# Mutational analysis of a nanobody designed against the toxin RelE

The target was RelE, the toxin of a bacterial toxin–antitoxin pair, or addiction module. The site considered here was a mostly helical surface adjoining a short stretch of strand, with both hydrophobic and charged side chains.

Target sequence: MKVIVRAKAKDDIDDLFAWIAKDNSTVAIKMVVNVHAHINRLETDGLAHMGHAGTVAGTLELVVYPYIIVYKVYERREIVIISVVHGARNR

Starting nanobody sequence: QVQLQESGGGLVQAGGSLRLSCAASAAILRFYAMGWYRQAPGKERAAAAAALINDTTIAADSVKGRFTISRDNAKNTVYLQMNSLKPEDTAVYYCAAIDASTVDDAYWGQGTQVTVSS

Computed backbone of the complex, before any changes:
């Protein structure tokens, strides 16, 4: 599988880093490391569908508490990371 | 034991540039995200920049566009290129190896002093 992180998702990750870093910059770096580690696991064959069905049809959600990675799996063995949102805002 | 050694600190005039180096083992660079933190006098230690294992980089808003972190795996070294330096960048800069899987999870170097004069 090939993972593509679109611009919105990159911006979301930058935003969560900046938000957490106001209080604790070590936690901020660890959260970003953890988010990227989960995204990278999606490249492993057989793990692309480990997320739950998302609230938007055709999307999957992978929880990295308290954040949610929203993504979609395409037939050409591509995964697009659509957004990274805080779970309190995910309905 | 994890060993990290910083170098490259010093006195530089505002607007100048400086490159910090962090020597680490190949094993550390393979398995850890690498970060640069800084601690200004009377303040808590704060993250400046990080380089993830997949070459993704992050910078704090206060240094974004001015500081660039990079890895040289052949030399087992992480760099922090600091441009357009300001007096508020004066701090002790620490290299850290970051393991998101543990609670108490950063390994630190000894630190290198950067002083930016007006």
């Amino acid at each position: 599988m090939k993972v593509i992180v679109r611009a919105k998702a990159k911006d979301d990750i930058d935003d969560l880093f900046a938000w957490i870093a106001k209080d604790n910059s070590t936690v901020a770096i660890k959260m970003v490391v953890n988010v990227h580690a989960h995204i990278n696991r999606l490249e492993t064959d057989g793990l692309a569908h480990m997320g739950h069905a998302g609230t938007v049809a055709g999307t999957l959600e992978l929880v990295v508490y308290p954040y949610i990675i929203v993504y979609k799996v395409y037939e050409r063995r591509e995964i697009v990371i659509i957004s990274v949102v805080h779970g309190a805002r995910n309905r | 034991q994890v060993q990290l050694q910083e170098s490259g600190g010093g006195l530089v005039q505002a607007g100048g540039s400086l490159r910090l180096s962090c020597a680490a083992s190949a094993a550390i660079l393979r398995f850890y995200a690498m970060g640069w933190y800084r601690q200004a006098p009377g303040k808590e230690r704060a993250a400046a920049a990080a380089a993830l294992i997949n070459d993704t980089t992050i910078a704090a808003d206060s240094v974004k566009g001015r500081f660039t972190i990079s890895r040289d795996n052949a030399k087992n070294t992480v760099y922090l290129q600091m441009n357009s330096l300001k007096p508020e960048d004066t701090a002790v800069y620490y290299c850290a190896a970051i393991d998101a899987s543990t609670v108490d999870d950063a390994y630190w170097g000894q630190g290198t002093q950067v002083t930016v004069s007006s």

The binder was a nanobody (VHH) of 118 residues, numbered sequentially along the chain and not by an antibody scheme. All mutations were in the binder, and each variant was made from the current lead, the best design up to that point. Nothing was measured in a laboratory: every structure and outcome came from computational prediction.

## 1. A50P

For the A50P variant, the predicted binding affinity declined. Neither it nor the starting design could be placed reliably on RelE, so contacts offered no explanation. Proline lacks an amide hydrogen and restricts the backbone, which may have disturbed the beginning of CDR2. The starting design remained the lead.

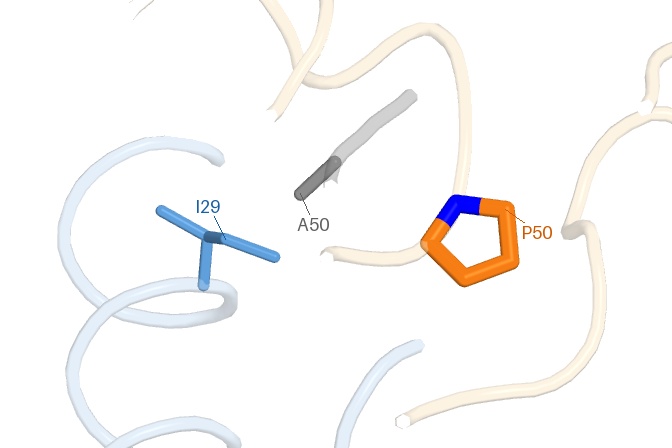
A50P is shown with target Ile29, with the old side chain in gray, the new one in orange and the target in blue. In every panel, a dashed line is a polar contact in that particular model; the text counts only contacts that most of the models share.

## 2. L52R, T56I and D105W

Predicted binding with L52R, T56I and D105W worsened, and the variant was set aside. CDR2 gained a positive charge and lost a hydroxyl, while CDR3 exchanged an acid for a bulky aromatic group. The binding mode was still uncertain, and the effects of the mutations could not be separated.

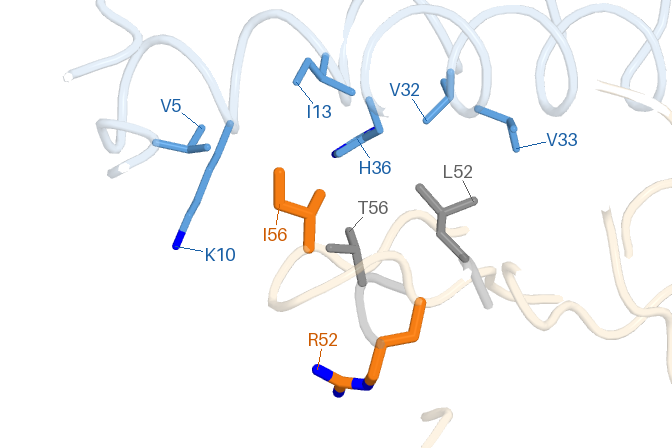
T56I and L52R are shown with target Val5, Lys10, Ile13, Val32, Val33 and His36.

## 3. I58N and D105Q

Benchmarked against the current lead, the I58N and D105Q variant ranked lower for predicted binding. Neutral amides replaced a hydrophobic side chain in CDR2 and a carboxylate in CDR3. No dependable complex emerged to account for the decline, and neither mutation was kept.

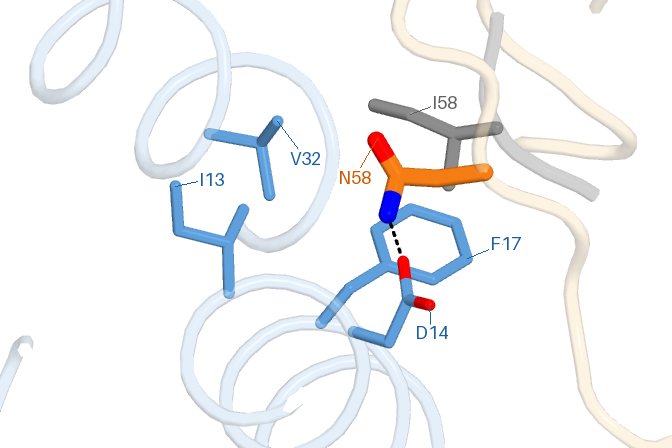
I58N is shown with target Ile13, Asp14, Phe17 and Val32.

## 4. A33V

For the A33V variant, the computed binding affinity held roughly steady. Modestly enlarging this CDR1 side chain left the orientation of the nanobody on RelE unresolved, and the starting design stayed in the lead.

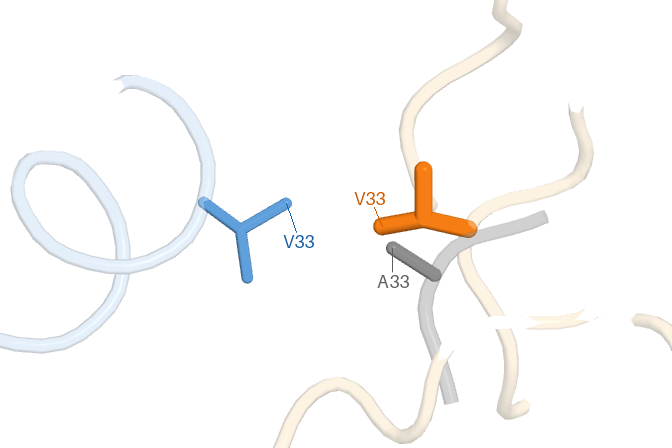
A33V is shown with target Val33.

## 5. L52F, N54Y and T56I

Predicted binding with L52F, N54Y and T56I improved greatly. Whereas the original residues had no reliably assigned partners, their CDR2 replacements lay in a defined interface. Binder Phe52 rested against Val32, Val33 and His36 on a target helix. Binder Tyr54 reached target Val3 and Val5 on the strand and the helical Ile39, Asn40 and Glu43, forming hydrogen bonds with Asn40 and Glu43. Binder Ile56 met target Val5, Lys10, Ile13 and His36.

The aromatic rings probably covered nonpolar surface that leucine and asparagine could not, with tyrosine also satisfying polar neighbours. No single mutation could be credited, and T56I had not been enough in the different combination of variant 2. This variant became the current lead.

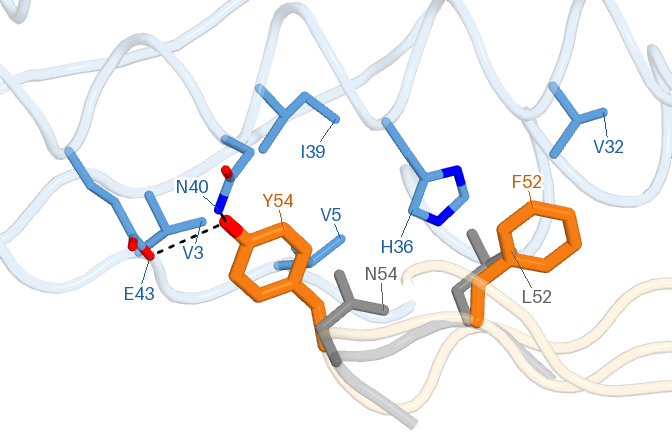
N54Y and L52F are shown with target Val3, Val5, Val32, His36, Ile39, Asn40 and Glu43, with the old binder laid onto the new pose.

## 6. Y54I

Against the current lead, the Y54I variant ranked far lower for predicted binding. Tyrosine had bridged the target strand and helix, but with isoleucine the complex was no longer well defined. Hydrophobicity alone therefore seemed insufficient, since isoleucine lacks both the reach of the ring and a hydroxyl for target Asn40 and Glu43. The lead kept Tyr54.

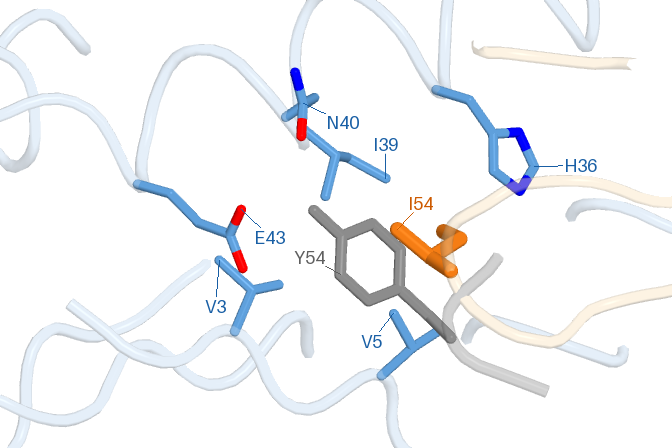
Y54I is shown with target Val3, Val5, His36, Ile39, Asn40 and Glu43.

## 7. Y32P and I56G

For the Y32P and I56G variant, the predicted affinity declined sharply. In CDR1, Tyr32 had touched target Ala37, and proline met target His36 and Asn40 as well. Binder Gly56 made no lasting contact where isoleucine had met target Val5, Lys10, Ile13 and His36.

The nanobody also shifted. Its Ala33 now reached target Val33, and its Ile58 reached target Ile29 and Val32. However, framework Ala47 lost target Phe17 and a backbone hydrogen bond to target Ser25, and binder Ile53 left target Asn40. Removing a hydrophobic anchor was a plausible cause, although proline might also have distorted CDR1. The variant was discarded.

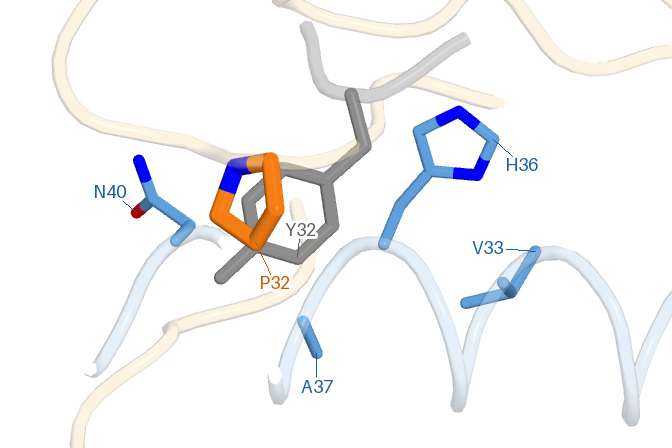
Y32P is shown with target Val33, His36, Ala37 and Asn40.

## 8. I56R and I58L

Modelled binding with I56R and I58L worsened severely, leaving the lead unchanged. Both binder isoleucines had contacted target Ile13, with Ile58 also covering target Asp14 and Phe17, whereas the variant had no reliable placement. A long, charged arginine probably suited this largely nonpolar patch poorly, though the different branching of leucine may have contributed.

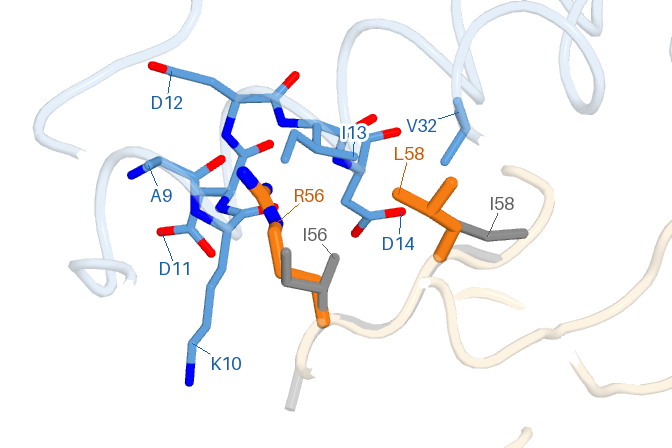
I56R and I58L are shown with target Ala9 through Asp14 and Val32, with the variant laid onto the earlier design's pose.

## 9. F52Y and D55G

Compared with the current lead, the F52Y and D55G variant ranked far lower for predicted binding. Its contacts could not be established. The added hydroxyl may have been costly to bury against target Val32 and Val33. Binder Asp55 had only grazed target Lys10, but glycine could have loosened the loop carrying Tyr54. Neither mutation was retained.

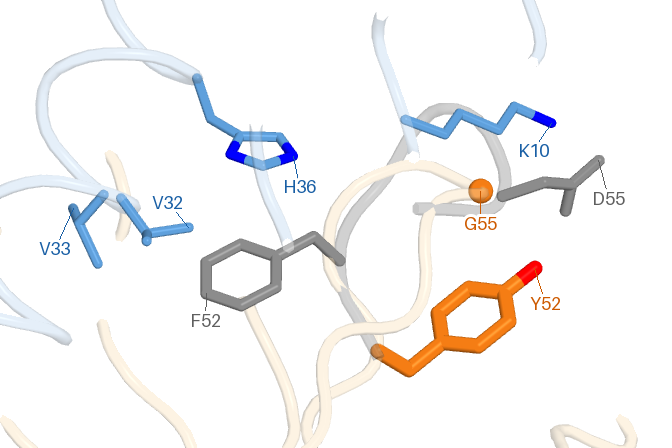
F52Y and D55G are shown with target Lys10, Val32, Val33 and His36, with the variant laid onto the earlier design's pose.

## 10. F52G, I56V and I58V

For the F52G, I56V and I58V variant, the expected affinity fell steeply. The ring facing target Val32, Val33 and His36 was removed, and both isoleucines beside target Ile13 were shortened. The complex became uncertain, plausibly through loss of hydrophobic bulk, although the share of each mutation was unknown. The lead stood.

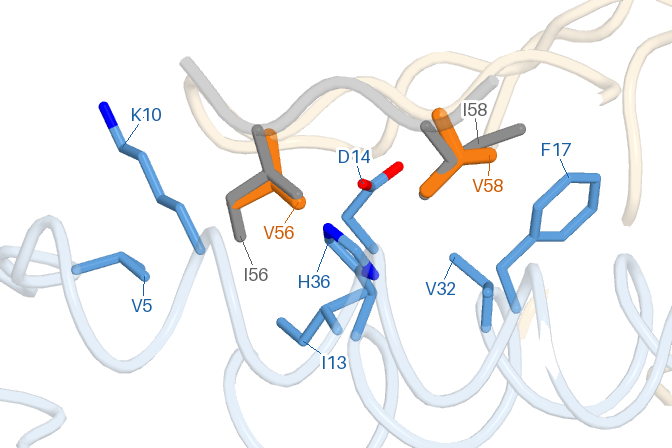
I56V and I58V are shown with target Val5, Lys10, Ile13, Asp14, Phe17, Val32 and His36.

## 11. F52S

Predicted binding with F52S worsened greatly. This mutation alone left the nanobody without a defined binding mode. Small, polar serine presumably could not cover target Val32, Val33 and His36 as the phenyl ring had, which suggested that binder Phe52 was an anchor. Phenylalanine was retained.

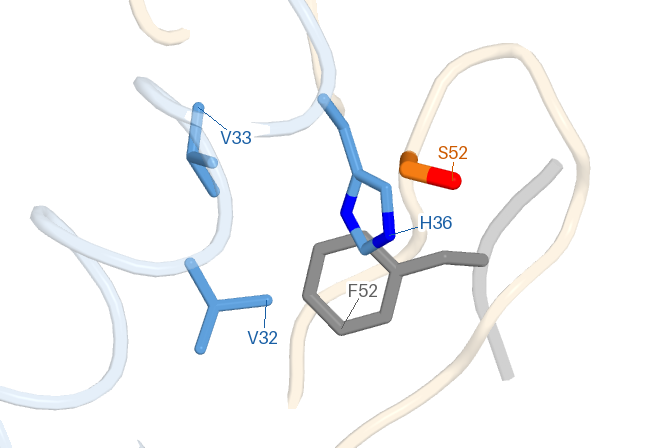
F52S is shown with target Val32, Val33 and His36.

## 12. A59M

Benchmarked against the current lead, the A59M variant ranked lower for computed binding. The backbone of this CDR2 residue kept its hydrogen bond to target Asp14, but neighbouring binder Ile58 lost contact with target Ile13 and Asp14. The longer side chain thus appeared to disturb adjacent packing without adding any of its own, and it was not kept.

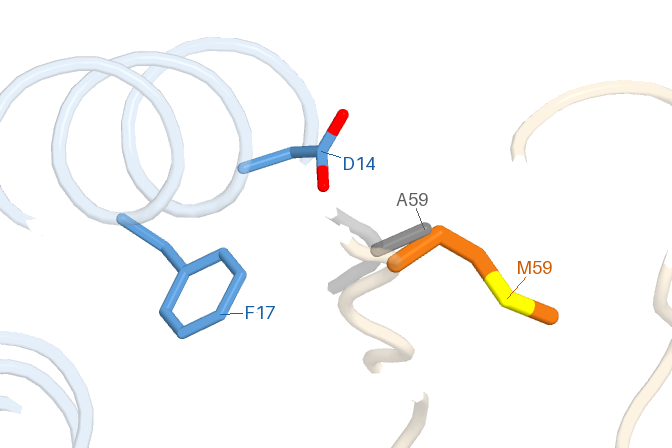
A59M is shown with target Asp14 and Phe17.

## 13. Y54F, D55N and A59G

For the Y54F, D55N and A59G variant, the predicted affinity dropped sharply. No trustworthy complex remained, and the lead was unchanged. Phenylalanine preserved the ring but lacked the hydroxyl likely to bond with target Asn40 and Glu43. That explanation remained tentative, because the variant also removed a charge near target Lys10 and made the backbone facing target Asp14 more flexible.

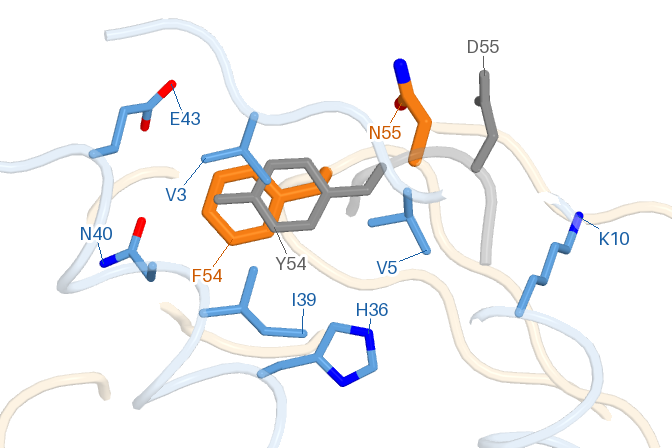
Y54F and D55N are shown with target Val3, Val5, Lys10, His36, Ile39, Asn40 and Glu43.

## 14. F52Y and I58K

Computed binding with F52Y and I58K worsened severely. The variant could not be positioned with confidence and was dropped. Lysine would have put a charge against target Ile13 and Phe17, despite the nearby Asp14, while tyrosine again brought a hydroxyl toward target Val32 and Val33. Both variants containing F52Y fared poorly, but neither isolated it.

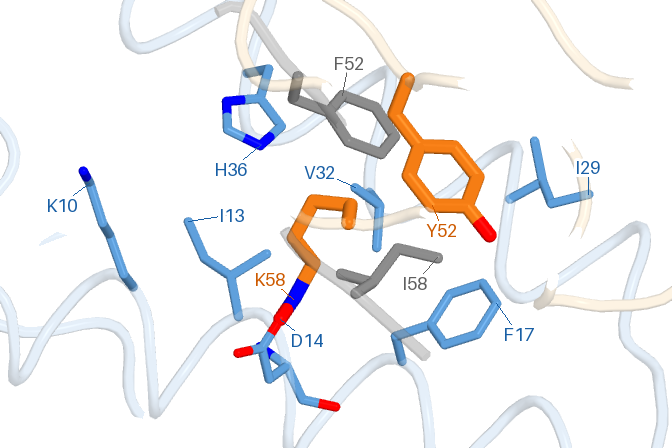
I58K and F52Y are shown with target Lys10, Ile13, Asp14, Phe17, Ile29, Val32 and His36.

## 15. Y32E and I58V

Relative to the current lead, the Y32E and I58V variant ranked higher for predicted binding. Where binder Tyr32 had simply touched target Ala37, glutamate lay against target Val33 and His36 and formed hydrogen bonds to His36 and the Ala37 backbone. Binder Val58 preserved the contacts with target Ile13, Asp14 and Phe17 and added target Val32.

Elsewhere, binder Ile53 and Tyr54 gained packing against target His36, and framework Asp61 formed a salt bridge with target Lys22. Binder Ile53 lost target Asn40, while binder Ile56 lost target Lys10 and His36. New polar bonds and a subtly reseated CDR2 may together have outweighed these losses. Both mutations were carried forward.

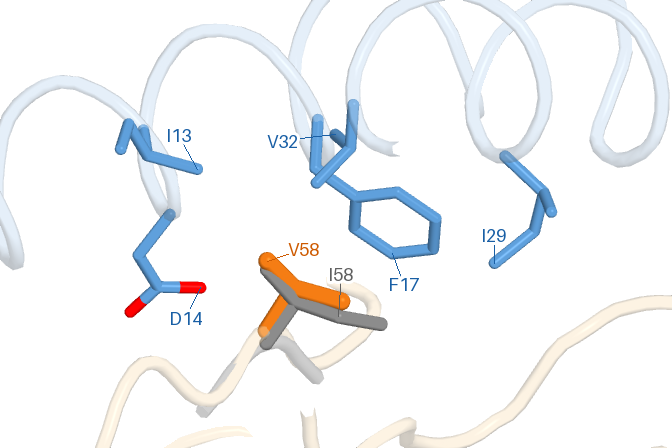
I58V is shown with target Ile13, Asp14, Phe17, Ile29 and Val32.

## 16. Y54K, D55L and D104G

For the Y54K, D55L and D104G variant, the modelled affinity declined greatly. The mutations removed the ring and hydroxyl of binder Tyr54, the marginal contact of binder Asp55 with target Lys10, and a salt bridge between CDR3 Asp104 and target Lys30. No reliable arrangement took their place. Loss of tyrosine was a likely contributor, given variant 6, and the lead was retained.

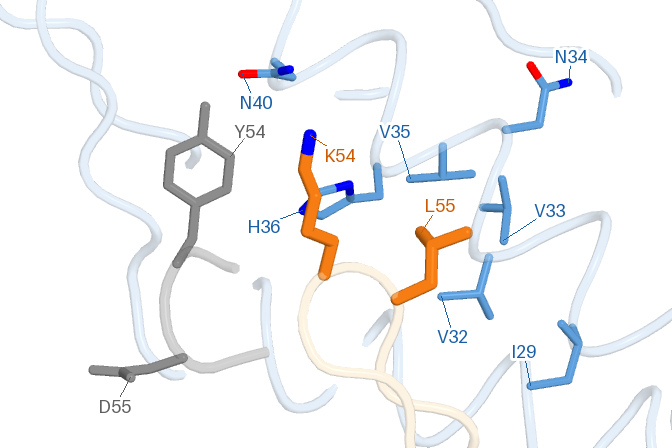
Y54K and D55L are shown with target Ile29, Val32 through His36 and Asn40, with the variant laid onto the earlier design's pose.

## 17. I53L

Predicted binding with I53L improved, and the mutation was kept. Both residues at this CDR2 position lay against target His36 and bonded to it through the backbone, so the contacts did not explain the gain. Moving the side-chain branch away from the backbone may have eased the loop conformation.

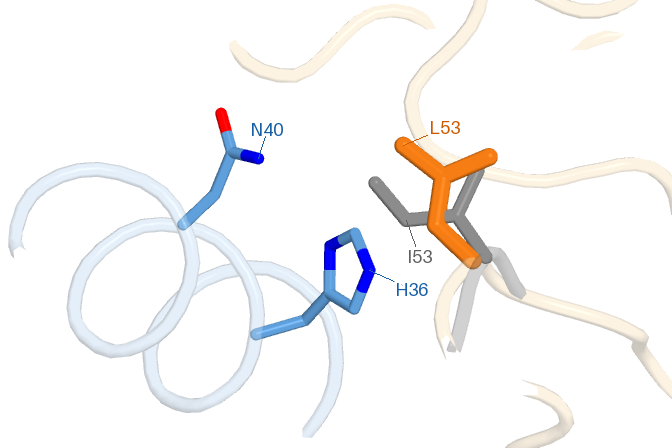
I53L is shown with target His36 and Asn40.

## The final design and the preferences of the site

Variant 17 was the best overall, carrying Y32E, L52F, I53L, N54Y, T56I and I58V. It ranked far above the starting design for predicted binding, and its interface was modelled with confidence.

Final nanobody sequence: QVQLQESGGGLVQAGGSLRLSCAASAAILRFEAMGWYRQAPGKERAAAAAAFLYDITVAADSVKGRFTISRDNAKNTVYLQMNSLKPEDTAVYYCAAIDASTVDDAYWGQGTQVTVSS

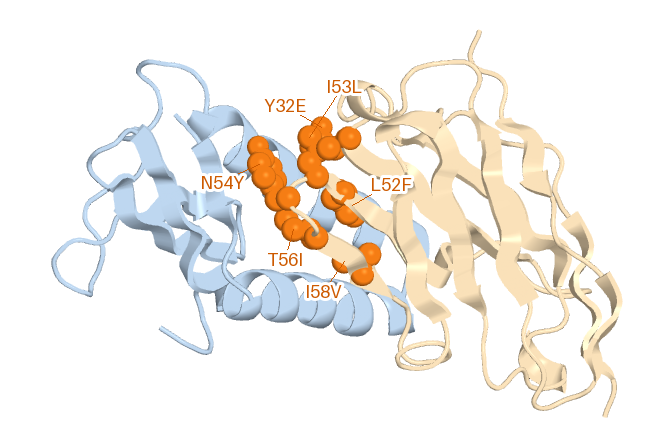
The final complex is shown with the target in pale blue, the binder in pale orange and the side chains that differ from the start as orange spheres.

The predictions favored an interface centred on CDR2. Its core was phenylalanine at binder position 52, against target Val32, Val33 and His36, and tyrosine at 54, combining nonpolar packing with hydrogen bonds to target Asn40 and Glu43. Branched hydrophobic residues, isoleucine at 56 and valine at 58, suited the patch around target Ile13. Leucine was preferred to isoleucine at 53, and alanine to methionine at 59. Glutamate at binder position 32, tested only together with Val58, supplied hydrogen bonds at target His36 and Ala37.

Around this core, framework Ala47 met target Phe17, Ser25 and Ile29, and CDR3 Val103 met target Lys30. Framework Asp61 and Lys64 paired with the opposite charges of target Lys22 and Asp14, respectively.

The predictions argued most directly against trading the aromatic anchors for serine at 52 or isoleucine at 54. On the less direct evidence of combined mutations, they also disfavored tyrosine at 52, positive charges at 52, 54, 56 or 58, and glycine in place of the side chains of CDR2.